Student: Which surface of the target does the binder cover?

Tutor: The target is a cyclophilin-like domain-containing protein from Bacillota, possibly just one domain of it. The binder, a nanobody, covers several strands, an adjoining helical stretch and nearby loops. Every structure here is computed, and the effect of each mutation is inferred from those models rather than measured.

Student: Here is the target sequence: MKWIKYLSMMVMSLTLCACTTSKSLSLVTSFDDKVTITLDTTDGYDIKYRDDLLTILLDKQVQMEGVLVSGEGVEDFLNSLRERYSFEQAKAPFVYEWCEEQGETMILCPLQYGRLALVFSSLQEHEQVRPILERLSFSLYD

And here is the starting nanobody, our first lead: QVQLVESGGGLVQVGGSLRLSCVVSGSVYALALFGWYRQAPGKRREMVADIFLTRLKNYAGSVKGRFTISRDNAKKTSYLQMNNVKPEDTGVYYCRLYSGKWYWGQGTQVTVSS

The predicted pose of the binder on its target:
Amino acid sequence: MKWIKYLSMMVMSLTLCACTTSKSLSLVTSFDDKVTITLDTTDGYDIKYRDDLLTILLDKQVQMEGVLVSGEGVEDFLNSLRERYSFEQAKAPFVYEWCEEQGETMILCPLQYGRLALVFSSLQEHEQVRPILERLSFSLYD
Amino acid sequence: QVQLVESGGGLVQVGGSLRLSCVVSGSVYALALFGWYRQAPGKRREMVADIFLTRLKNYAGSVKGRFTISRDNAKKTSYLQMNNVKPEDTGVYYCRLYSGKWYWGQGTQVTVSS
């Protein structure tokens, strides 16, 4: 019986250590929308969530900040940004919109029309942000 | 319930400084955009400044270089630092936040006297 507990703990530990090529964050909004955000963490990338802020890091240096936007007013919110800034469409591998403003790149990622979006800002130019976005994937339920 | 409470308004002399605070209370997620607006007597409410996430800041031309917006996500607070104030800065200052929908504070009076 002791050995079964040790094997179970070692298997869980080895699974975590051996599979550190990605990291997933499961988030629940105040409107009960659920999303799992997965980042390919190879090459020194990491993702963290604290104080309602997502951060994507490279070698422990912040590359992007983001928030999960939810609720009935998501499209009104996104449209308020689209009225102020000139967004362009791109894909990697999901469809997103981007613009560069004052040396920053803003990214709009609609995840579920009318209910859920992810928005980012980065000090990196879009050219440098795109490879980071290619490491992301989303699941809207667990 | 989400509530926005402005503070720090009052009487300030021309050329002086004032710092406004907007504290968000209640269960709030996705604090993507804080905004500061003002309404002078007899005029429409106008944008003064906003901040997207932590860094991307926008200012009305009339306040650029004099006012600074900032935020503290841990405290769910936005600040408007008003320097070198002018008589035209007189008005009621409101904060605005998107969190599932748009929220407004009740406003704080700023009066610039000569």

I number both chains sequentially, without an antibody scheme, and every mutation is in the binder. For the first round, does Leu33Phe do anything to binding at all?

Tutor: Not really, it's predicted to be neutral. This CDR1 position rests against the target's helical Phe77 with either side chain, so one hydrophobic contact replaces another. Binder Ala32 also reaches target Val67, to no clear benefit. We keep Leu33.

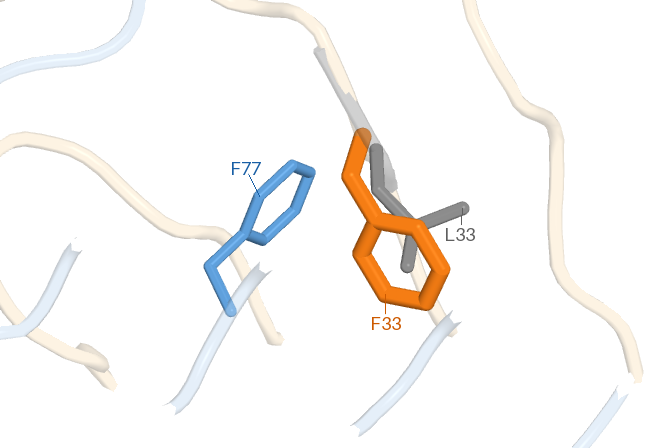
Leu33Phe beside target Phe77, with the old side chain in gray, the new one in orange and target residues in blue. Each close-up shows one of several predicted models, with close polar atoms joined by dashes; some don't hold up in repeat predictions, and the text doesn't count them.

Student: Does Leu53Val, in CDR2, make the binder stick better?

Tutor: No, predicted binding gets worse. Leucine reaches target Glu65, Val67, Phe120 and Ser121, while the shorter valine retains only Val67. Binder Arg55 also loses its salt bridge to target Glu104. Valine probably lacks the reach to span these strands, so leucine stays.

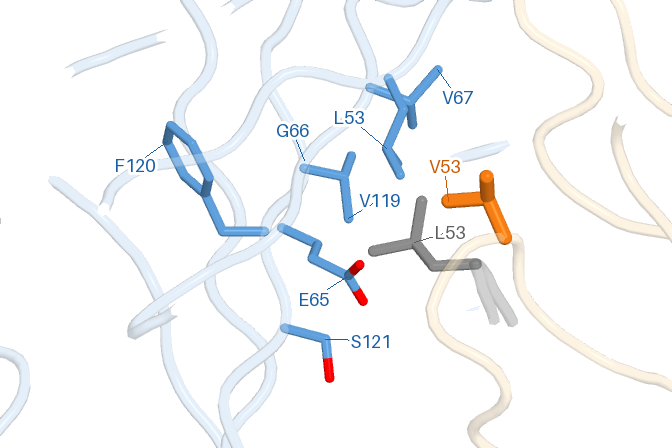
Leu53Val with target residues including Glu65, Val67, Phe120 and Ser121.

Student: My claim is that Arg55Trp, also in CDR2, beats the current lead. Agree or disagree?

Tutor: Disagree; it's predicted to bind worse. Arginine forms salt bridges with target Glu65 and Glu104. Tryptophan lies against target Val62, Met64, Glu65 and the stretch from Ser121 to Leu123, but that broad contact apparently cannot replace arginine's pairing with the acids.

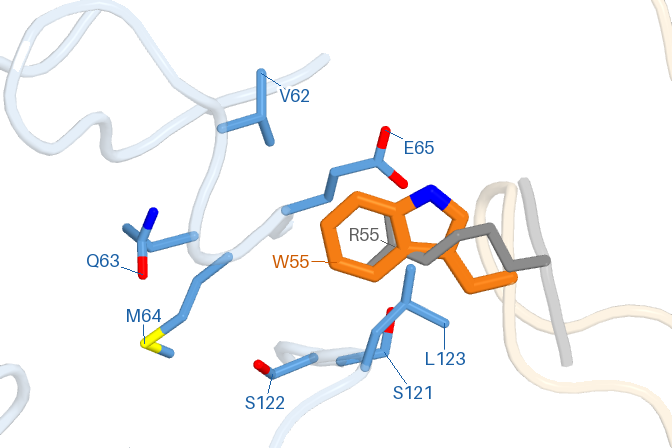
Arg55Trp with target Val62 through Glu65 and Ser121 through Leu123.

Student: Does Thr54Gly, next door, affect binding?

Tutor: Yes, it weakens it in the model. Threonine nestles against target Glu65 and hydrogen-bonds to it, whereas glycine makes no lasting contact. Glycine may also loosen the loop. Thr54 stays.

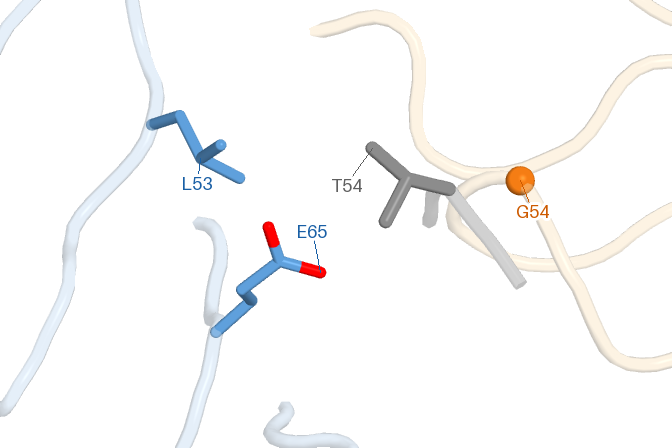
Thr54Gly with the target's Leu53 and Glu65.

Student: Would Arg55Val give a tighter hold?

Tutor: No, it's expected to make binding worse. Valine still touches target Glu104 and Leu123, but cannot form the salt bridges. As with tryptophan, nonpolar contact seems a poor substitute beside these acids.

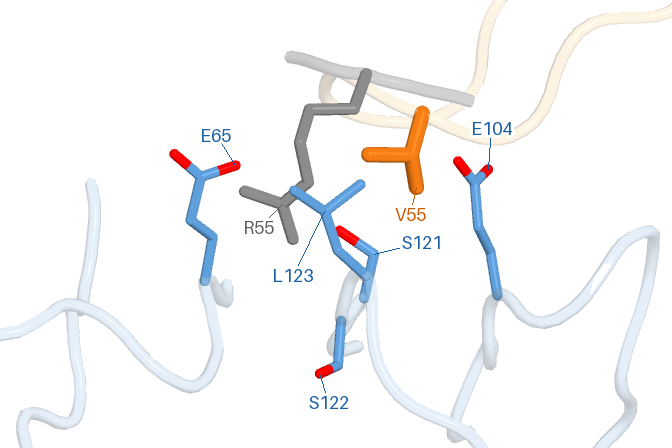
Arg55Val with target Glu65, Glu104 and Leu123.

Student: Suppose I say Tyr29Asp, in CDR1, is a better binder than the current lead.

Tutor: I agree, it's predicted to bind better. Tyrosine leans against target Ser30 and Asp52. Aspartate sits against target Thr29 and Ser30, and hydrogen-bonds to Ser30, including its backbone, and to Ser70. A compact carboxylate plausibly suits these hydrogen-bond donors better than a bulky ring. This becomes the current lead.

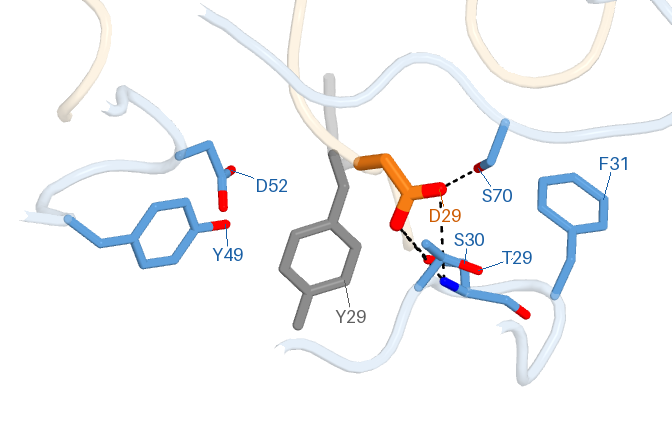
Tyr29Asp with target Thr29, Ser30, Asp52 and Ser70.

Student: Does Asn58Glu, in CDR2, make any difference?

Tutor: Yes, modelled binding weakens. Both side chains hydrogen-bond to target Tyr85 and Gln102, but glutamate brings a negative charge close to target Glu101. Repulsion is the likely cost, although binder Phe52 also shifts from target Ser121 to Phe77. We keep Asn58.

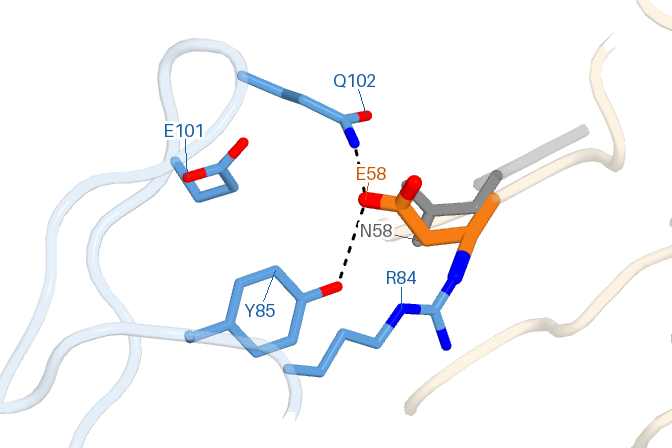
Asn58Glu with target Arg84, Tyr85, Glu101 and Gln102.

Student: Does Phe52Leu, in the same loop, help the binder stick?

Tutor: Yes, it improves predicted binding. Phenylalanine touches target Leu81, Met106, Val119 and Ser121, and leucine keeps only Leu81. However, binder Leu56 now meets target Glu104 and Ser121 while leaving Gln102, and framework Asn73 hydrogen-bonds to the backbone of target Asp51. Perhaps the smaller side chain lets the nanobody settle more comfortably. The current lead now carries Asp29 and Leu52.

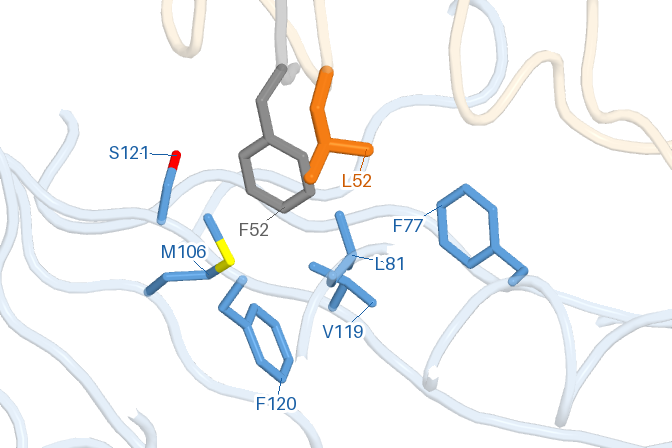
Phe52Leu with target Leu81, Met106, Val119 and Ser121.

Student: I propose that Val28Gln, in CDR1, outdoes the current lead. Do you agree?

Tutor: Yes, it binds better in the prediction. Either side chain touches target Ser30, so the direct contact doesn't explain the gain. The backbone of binder Leu31 acquires a hydrogen bond to target Asp52, which suggests a small adjustment of the loop. Gln28 joins the current lead.

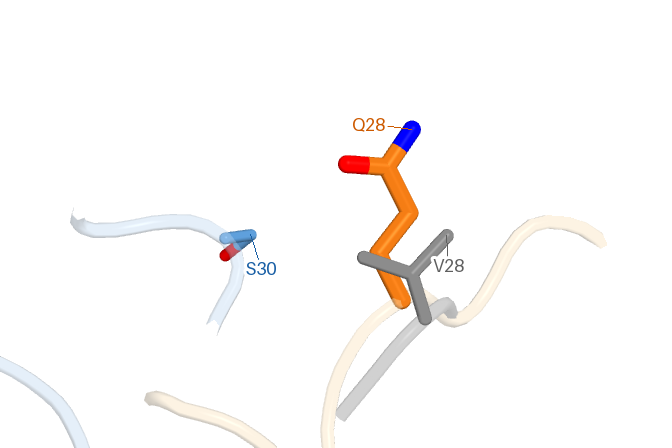
Val28Gln beside target Ser30.

Student: Does Asp29Ser change binding at all?

Tutor: Yes, it's predicted to weaken it. Serine keeps a hydrogen bond to target Ser30, but loses aspartate's bonds to that residue's backbone and to Ser70, along with its contact with Phe31. Being small and polar seems insufficient where a carboxylate can bridge neighboring loops. Asp29 stays.

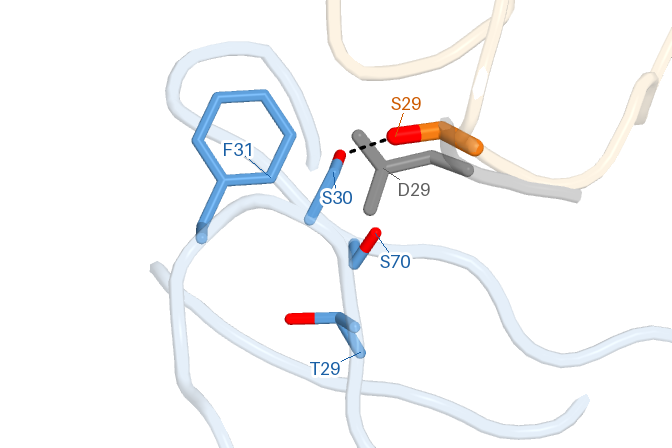
Asp29Ser with target Thr29, Ser30, Phe31 and Ser70.

Student: What about Arg55Lys? Does the binder hold on better?

Tutor: No, computed binding is worse. Lysine keeps the positive charge, yet forms neither salt bridge and has no stable contact with the target. Its neighbors shift too, with binder Leu52 leaving target Leu81. Taken with tryptophan and valine, this suggests the site needs arginine's reach and broad guanidinium group as well as its charge.

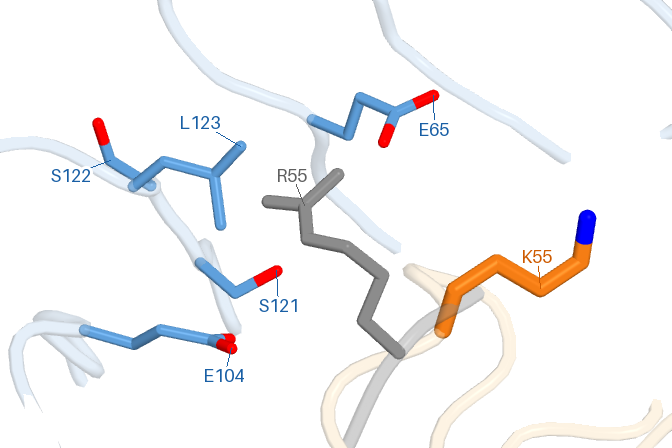
Arg55Lys with target Glu65, Glu104 and Leu123.

Student: Here is another claim: Gly100Tyr, in CDR3, improves on the current lead.

Tutor: I disagree; the prediction is about equal. Glycine only grazes the target. Tyrosine lies against target Phe31, Gly71 and Glu72, and its backbone hydrogen-bonds to those of Glu72 and Gly73. Meanwhile binder Asp29 loses contact with Phe31, which may offset the additions. We keep glycine.

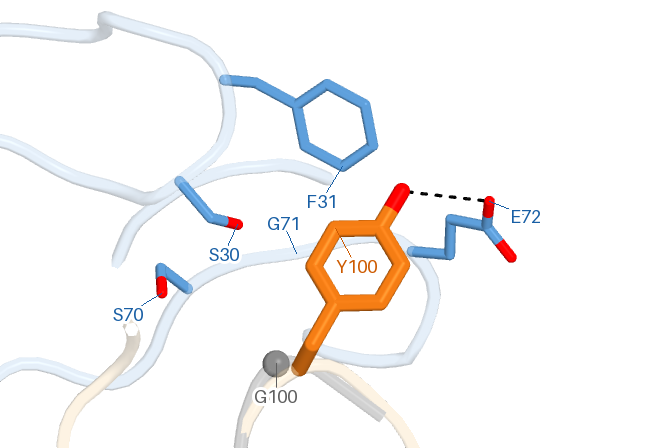
Gly100Tyr with target Phe31, Gly71 and Glu72.

Student: Does Leu53Ile have any effect on binding?

Tutor: Yes, the model has it weakening. Isoleucine keeps target Val67 but trades Glu65, Gly66, Phe120 and Ser121 for the target's Asp52 and Leu53. In CDR1, binder Asp29 and Leu31 lose hydrogen bonds as well. Isoleucine is as large as leucine but, like valine, branches next to the backbone, so shape probably matters here. Leucine stays.

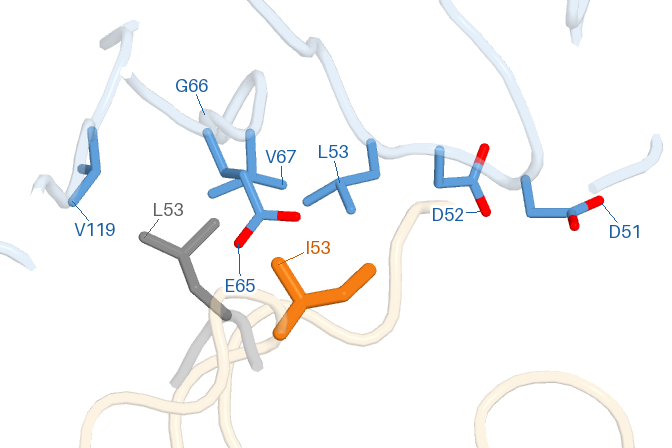
Leu53Ile with the target's Asp52, Leu53, Glu65, Gly66 and Val67.

Student: Does Leu52Asn strengthen the binder's grip?

Tutor: No, predicted binding is far worse. Leucine rests against target Leu81, but with asparagine the model cannot place the binder reliably, so there are no new contacts to interpret. The two are similar in size, which suggests that a polar amide is unwelcome on this hydrophobic patch. We keep Leu52.

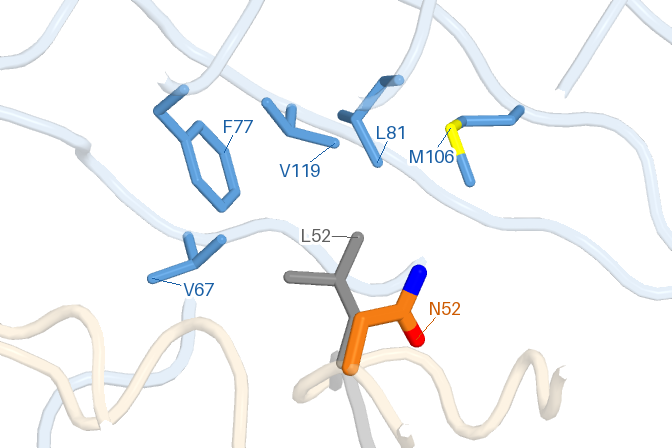
Leu52Asn with target Val67, Phe77, Leu81, Met106 and Val119.

Student: Would you agree that Leu31Met, in CDR1, binds better than the current lead?

Tutor: No, it's expected to bind about equally. Both residues hydrogen-bond to target Asp52 through their own backbone, which is probably why swapping the side chain matters little. Leucine stays.

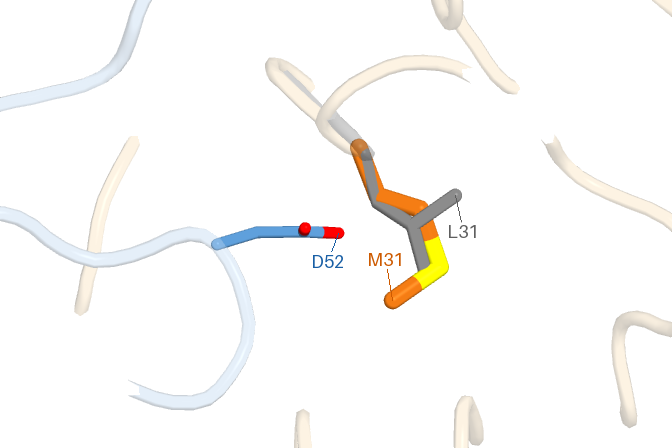
Leu31Met beside target Asp52.

Student: Does Tyr98Thr, in CDR3, do anything to binding?

Tutor: Yes, it greatly weakens predicted binding. Tyrosine fits against target Val69, Gly73 and Phe77, and hydrogen-bonds to the backbone of Ser70, Gly73 and Val74. Threonine keeps only the Phe77 contact. Binder Ser99 and Gly100 gain backbone hydrogen bonds, but CDR1 loses contacts. Threonine has a hydroxyl too, yet seems too short to deliver it or fill the ring's space. Tyr98 stays.

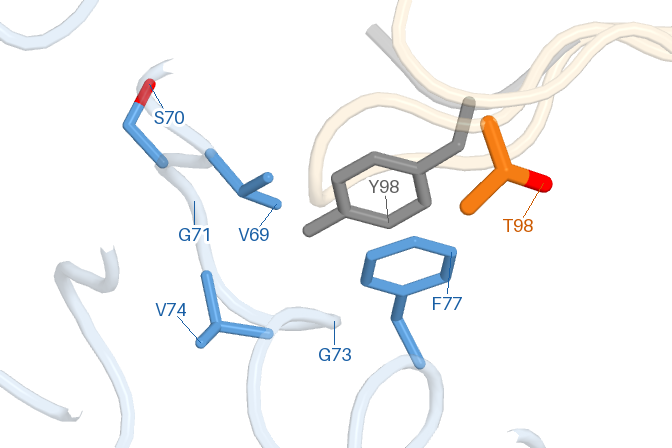
Tyr98Thr with target Val69, Ser70, Gly73, Val74 and Phe77.

Student: Which design comes out best overall?

Tutor: The one carrying Val28Gln, Tyr29Asp and Phe52Leu. It is predicted to bind far better than the start, with a confidently modelled interface, though whether it really binds is unknown.

Its sequence is: QVQLVESGGGLVQVGGSLRLSCVVSGSQDALALFGWYRQAPGKRREMVADILLTRLKNYAGSVKGRFTISRDNAKKTSYLQMNNVKPEDTGVYYCRLYSGKWYWGQGTQVTVSS

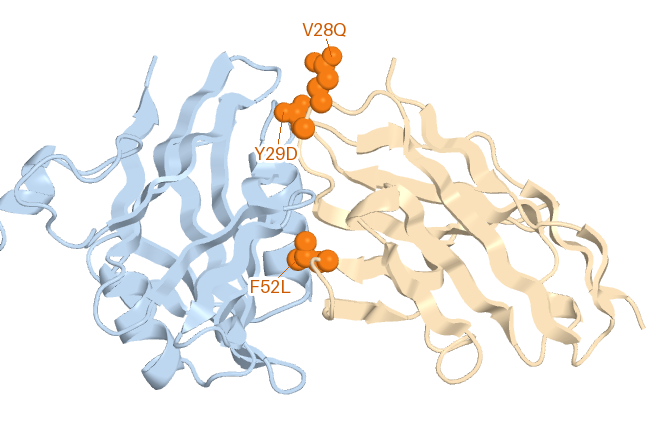
The final complex, with the target in pale blue, the binder in pale orange and the side chains that differ from the start as orange spheres.

Student: So what does this target want from a binder?

Tutor: The predictions favor a hydrophobic core with well-placed polar contacts around it. In CDR3, that means Tyr98, with its ring against target Val69 and Phe77 and its hydroxyl within reach of the target backbone. In CDR2, they favor a medium-sized hydrophobic residue at 52 against target Leu81, leucine at 53 across the strands, threonine at 54 bonding to target Glu65, and arginine at 55 between target Glu65 and Glu104. In CDR1, they favor aspartate at 29 for target Ser30 and Ser70, and glutamine over valine at 28, for less clear reasons.

Binder positions 31, 33 and 100 tolerate the substitutions tried, without gaining from them. The predictions argue most strongly against a polar side chain at 52 or a short one at 98. They also discourage side chains branched next to the backbone at 53, glycine at 54, serine at 29, a negative charge at 58 near target Glu101, and replacing Arg55, even with lysine.